Engineering a nanobody against a 2'-5' RNA ligase family protein

The target is a 2'-5' RNA ligase family protein from Microbacteriaceae. Its site lies mainly on two helical stretches, where alanines and other nonpolar residues sit among acidic side chains.

Target sequence: MKHMVIVAPLEPLTVGESFVVPKFPLHMTLLPPFRVECDWLELSAVVEAIADGTGCLVVDVVGQEGFGPGGGIMVSLVRATDSLLNVHLGLTEALRPLGWTAQEADYNGSGFRPHITGNNEEQVLRGQHFILGEMAIVEMLDLPTVRATYQLSGEGGPTE

Starting binder, a 122-residue nanobody: QVQLVESGGGLVQAGGSLRLSCAASGRNFSILLMGWFRQAPGKERDIVAAIGIRKGTAYYADSVKGRFTISRDNAKNTVYLQMNSLKPEDTAVYYCNALFENPKTGRPEFSWGQGTQVTVSS

Modelled complex:
């Protein structure tokens, strides 16, 4: 079972692209590393459906913190708005019947902390503001590889 | 809740065709995705095809590509599965399912139909 992550990149990604880890483009993680028990077709269809219902994501950078074992991964914290939490929770709820399991449970659900993960060439600073219009599925191999991208253009939340 | 009503199953000879329909009904819901799964005796339920409701993007399992076509009629909240060149291996109970936004929680949920039997004789 391969590990995946779902991200909102700061700049558009290209399907099939791979990156050495220190050069992975700036992104906000929407769903931390996970596995599913479904095939690619099911995963792809569900994530596209969620993305189609999601508007562009507003990102306000509010600080920095070390994440991961030993705090070695420096990230820029993003204001935890209802819209970001709802996208995260929507993804977890839609994928749960497909055998979704989180690699690190502490960073999912109520423990979800939106952030931008940088690389060795770029970082974002407190006070910066972004509007993110893309969601991507990245397969976490020795070289993280972009498997799909989706434009965020729909209406968020419930419709009466 | 979204209710799903399937129709169109039956018995057909190999090489024949069937068309399944799945109509969604209920109040104050938004359907995001509709699809068909199938389950043969003693096997797990497998996806057959799915279609996104807003953009109409269609997905197919490799085993049915070129033979099955999924389509939608958004005005009727209905999806169709046209099954051509049927094989005995296609024999299964076919389930419609839908991913919808629950109006009370705002979160996505799945709903499933009761299933319709498709039997392909050799």

Residues are numbered sequentially along each chain, without an antibody numbering scheme. The binder's CDR1, CDR2 and framework meet the target between L41 and D52, while CDR3 also reaches the region from G90 to P97. All structures and outcomes here are computed rather than measured. Each mutant is made from, and compared with, the working design, meaning the best one so far.

1. P108V is predicted to cause a large loss in affinity. In the starting design, P108 of CDR3 rests against target I50, G90 and A94, spanning both helical stretches. The mutant cannot be placed confidently on the target. Valine is also nonpolar, so the missing feature may be the proline ring, which restrains the loop and fits compactly against small residues.

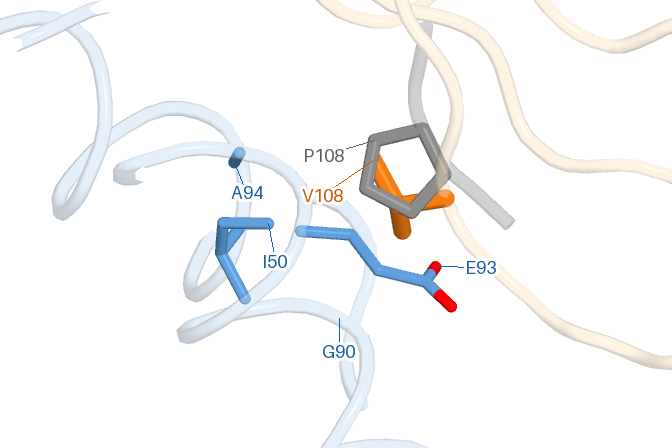
P108V beside target I50, G90, E93 and A94, with the old side chain gray, the new one orange and target residues blue. Only one of the repeated predictions is pictured each time, with dashes for its possible hydrogen bonds; only those that persist from model to model count as bonds in the text.

2. With L33V in place, the binder is expected to fall far short of the working design. L33 in CDR1 covers target A45 and V46, and shortening it leaves no reliable binding geometry. Valine has one carbon fewer and branches closer to the backbone, so it may fail to reach this nonpolar patch.

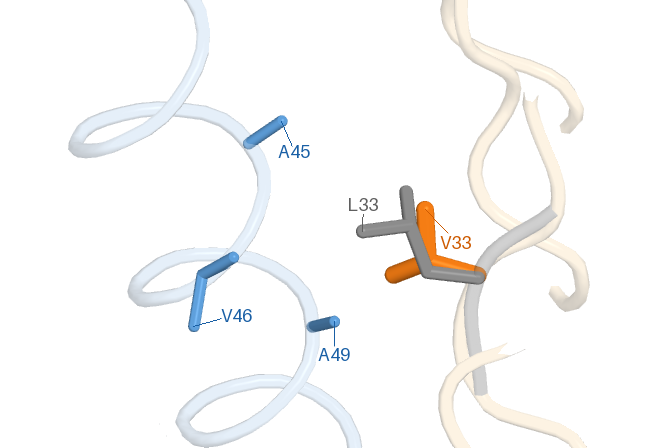
L33V laid onto the earlier design's pose, near target A45, V46 and A49.

3. According to the prediction, K55Y+L99V binds far worse than the working design. K55 in CDR2 forms a salt bridge with target D52, while L99 in CDR3 only grazes target V46, A49, I50 and A94. The mutant's position on the target is uncertain. Lost charge and a shorter nonpolar side chain could both contribute, and this pair does not separate them.

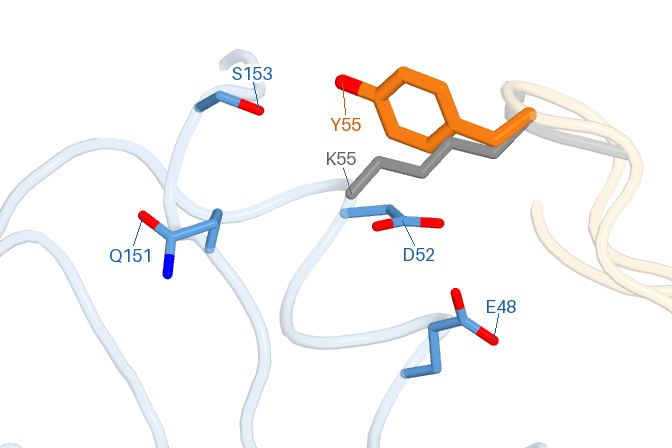
K55Y laid onto the earlier pose, with target E48, D52, Q151 and S153.

4. The computed effect of T57N is a steep drop in affinity. T57 in CDR2 lies against target E48 and hydrogen-bonds to it, whereas the mutant yields no convincing complex. Asparagine can also donate hydrogen bonds, which suggests that threonine's shape or the exact placement of its hydroxyl matters.

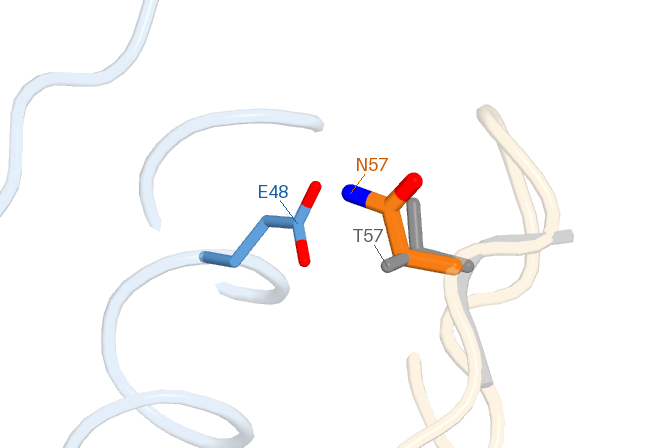
T57N superimposed on the earlier pose, beside target E48.

5. Carrying Y59V, the binder is predicted to underperform the working design. Y59 in CDR2 does two jobs, covering target L41, S44 and A45 and hydrogen-bonding to E48. Valine has neither the broad ring nor the hydroxyl, a plausible reason why no dependable pose emerges.

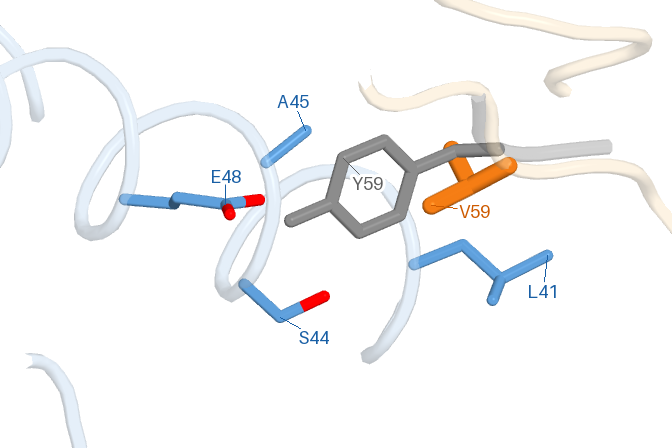
Y59V with target L41, S44, A45 and E48.

6. In the prediction, K55E+Y59S binds much more weakly than the working design. Together these CDR2 changes remove the lysine paired with target D52 and the ring lying along the helix, and the binding arrangement becomes unclear. Glutamate may be repelled by D52, and serine is probably too short to replace tyrosine, but the cost of each is unknown.

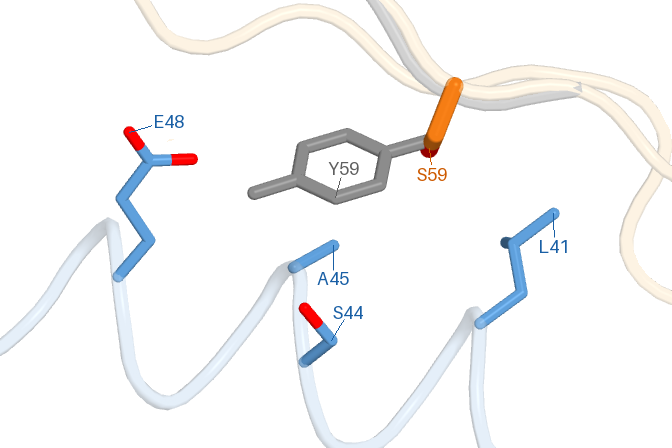
Y59S laid onto the earlier pose, near target L41, S44, A45 and E48.

7. S30T+T57Y is expected to cost a great deal of affinity. S30 in CDR1 has no consistent target contact, whereas T57 hydrogen-bonds to target E48. The mutant has no well-defined placement. A bulky tyrosine may fit poorly at a position already sensitive to asparagine, although S30T cannot be excluded as a cause.

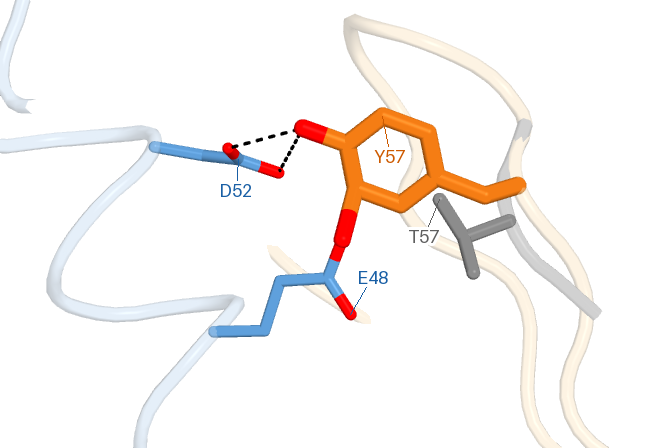
T57Y beside target E48 and D52.

8. With S30I+L33E, the modelled binder falls far behind the working design and does not dock convincingly. Both changes are in CDR1, but only L33 had steady partners, target A45 and V46. Burying a carboxylate against these nonpolar residues is likely to be costly, especially on an acidic helix. The share due to S30I is unresolved.

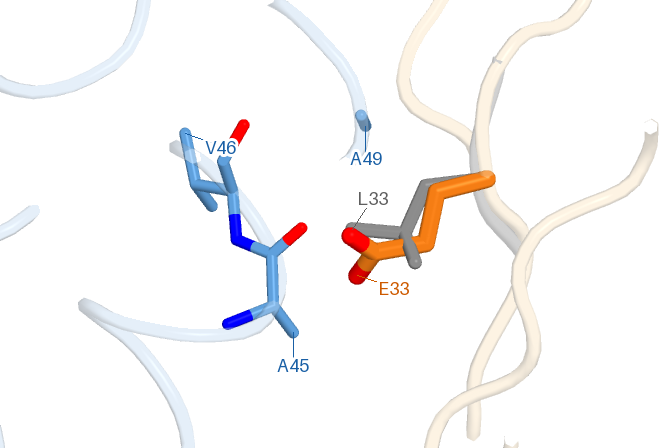
L33E superimposed on the earlier pose, with target A45, V46 and A49.

9. The R54Q+R107K mutant is predicted to bind far worse than the working design. R54 in CDR2 leans on target D52 and hydrogen-bonds to its backbone, while R107 in CDR3 brushes target L89 and E93. Glutamine removes a positive charge near an acidic residue, and lysine keeps its charge with less reach. Without a trustworthy mutant complex, the contacts cannot say which matters more.

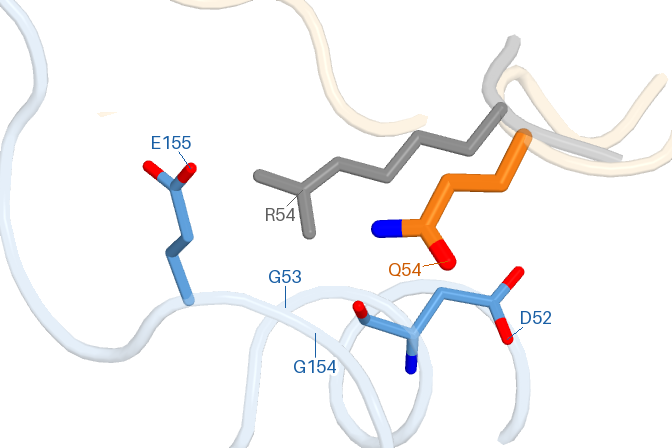
R54Q laid onto the earlier pose, near target D52, G53, G154 and E155.

10. For L33F+K55E, the prediction is a large loss in affinity. The leucine against target A45 and V46 and the lysine paired with target D52 are both replaced, and no clear binding mode remains. Phenylalanine may be too bulky for the patch, while glutamate would bring like charges together. Either could account for the result.

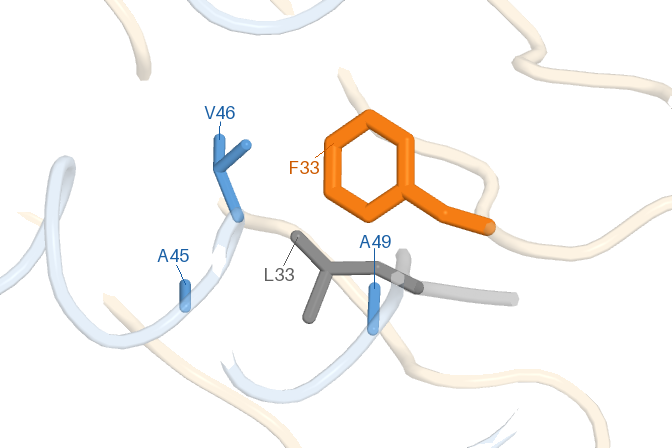
L33F with target A45, V46 and A49.

11. With K55Y alone, the binder is again predicted to perform far below the working design, so this change is harmful even without L99V. Its placement is unreliable. Tyrosine cannot reproduce the salt bridge to target D52, and neither can the glutamate tried earlier, which suggests a preference for a flexible, positive side chain here.

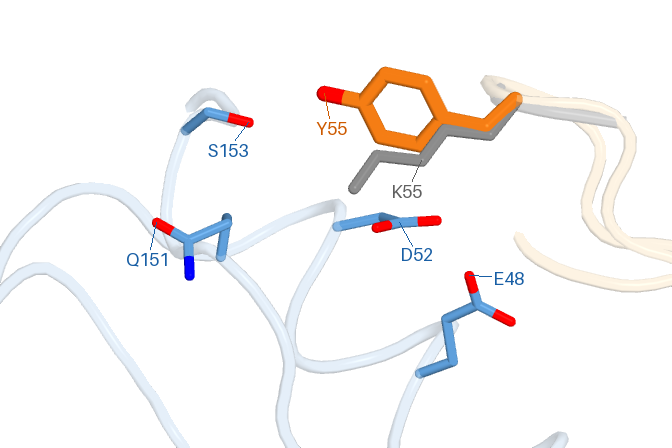
K55Y superimposed on the earlier pose, beside target E48, D52, Q151 and S153.

12. As modelled, F110M binds much less well than the working design. F110 in CDR3 sits against target P97, and the methionine mutant gives no credible pose. Aromatic faces stack well on proline rings, and a flexible methionine probably makes a poor substitute for that flat surface.

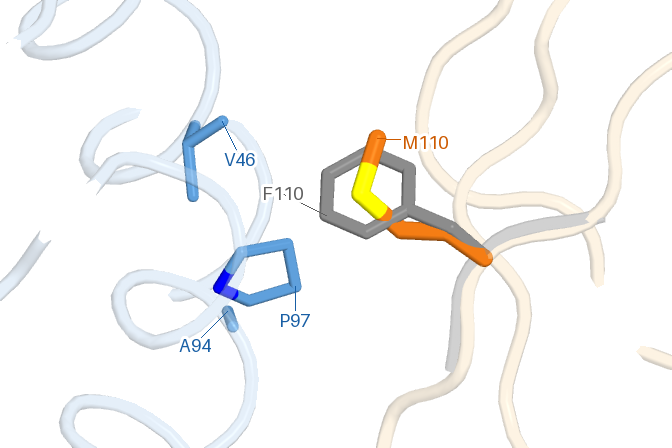
F110M laid onto the earlier pose, with target V46, A94 and P97.

13. G52V is predicted to bring a large gain in affinity. Binder G52 in CDR2 had no steady contact, but valine reaches target E48, A49 and D52, apparently filling space against the helix. Binder L33 also gains target A49. Binder R54 adds a salt bridge to target D52 and a hydrogen bond to S153, while binder K55 loses its bridge to D52. This mutant becomes the working design.

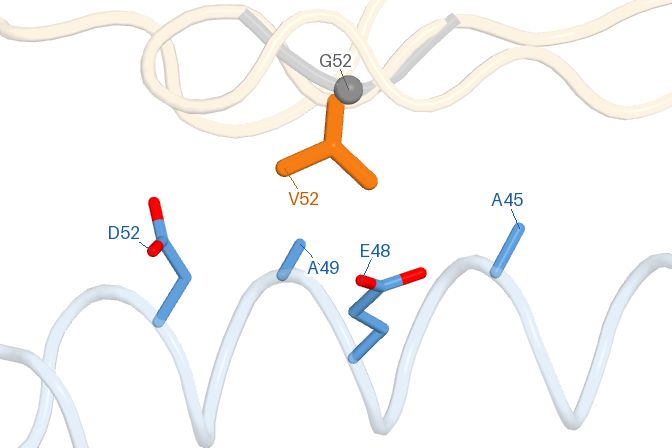
G52V among target A45, E48, A49 and D52.

14. With V52A+F110W in place, the binder is predicted to outperform the working design. There, F110 touched target A94, P97 and L98. Tryptophan instead meets V46 and P97 and hydrogen-bonds to the backbone of A94, using a ring NH that phenylalanine lacks. Of valine's partners, binder A52 keeps only E48. Binder K55 trades a salt bridge with target E48 for one with D52, and binder R54 loses its D52 bridge and S153 hydrogen bond. Tryptophan may supply the gain, but neither change is tested alone. Both are carried forward.

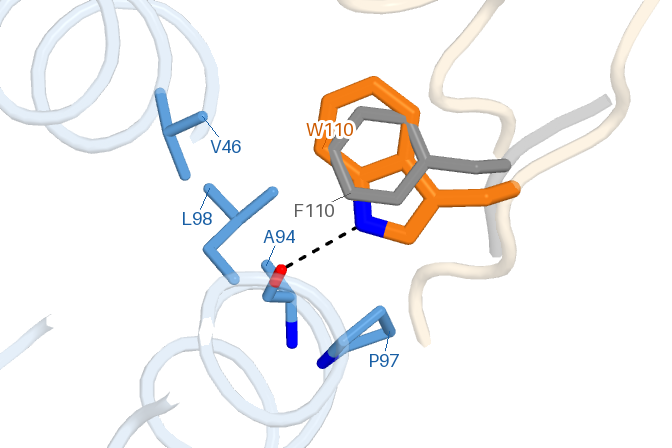
F110W beside target V46, A94, P97 and L98.

15. According to the prediction, S30R+E101R binds far worse than the working design. Neither S30 in CDR1 nor E101 in CDR3 had a steady contact. R30 now skims target G53 and E155, R101 hydrogen-bonds to the backbone of G53, and binder R107 gains a hydrogen bond to target N86. Meanwhile, binder I47 and A52 lose contact with target D39 and E48, respectively. These contacts do not readily explain so large a loss, and neither change is kept.

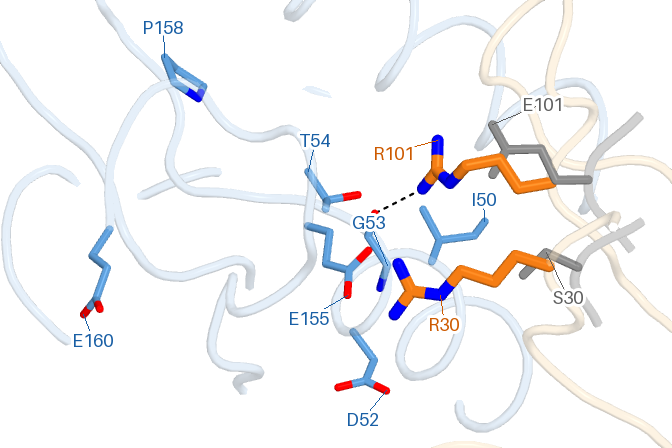
S30R+E101R with target I50, D52, G53, T54, E155, P158 and E160.

The best design overall is mutant 14, which differs from the start by G52A+F110W. It is predicted to bind far better than the starting nanobody, and its interface is modelled with confidence.

Final sequence: QVQLVESGGGLVQAGGSLRLSCAASGRNFSILLMGWFRQAPGKERDIVAAIAIRKGTAYYADSVKGRFTISRDNAKNTVYLQMNSLKPEDTAVYYCNALFENPKTGRPEWSWGQGTQVTVSS

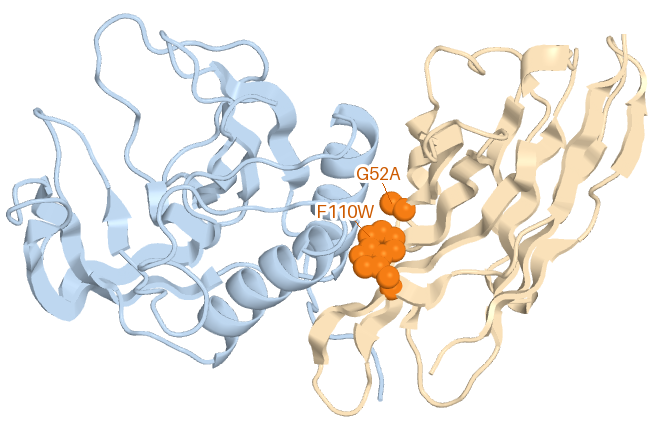
The whole final complex, with the target pale blue, the binder pale orange and the side chains changed by G52A+F110W as orange spheres.

Against this target, the predictions favor closely fitted nonpolar contacts bordered by partners for the acidic residues. On the binder, this means leucine at 33, proline at 108, tyrosine at 59 and an aromatic ring at 110, where tryptophan can also bond to the target backbone. A small nonpolar side chain is preferred to glycine at 52. Framework F37 and I47 add packing around target E42, although neither is varied here.

Among the binder's polar residues, the predictions favor keeping T57 for target E48, R54 and K55 near target D52, and R107 near target E93, with the two arginines tested only together. They argue against shortening L33 or Y59, replacing P108 or T57, and giving up the charge at 55 or the ring at 110. Positive charge is not favored everywhere: despite the acidic site, adding arginines at both 30 and 101 is predicted to weaken binding greatly.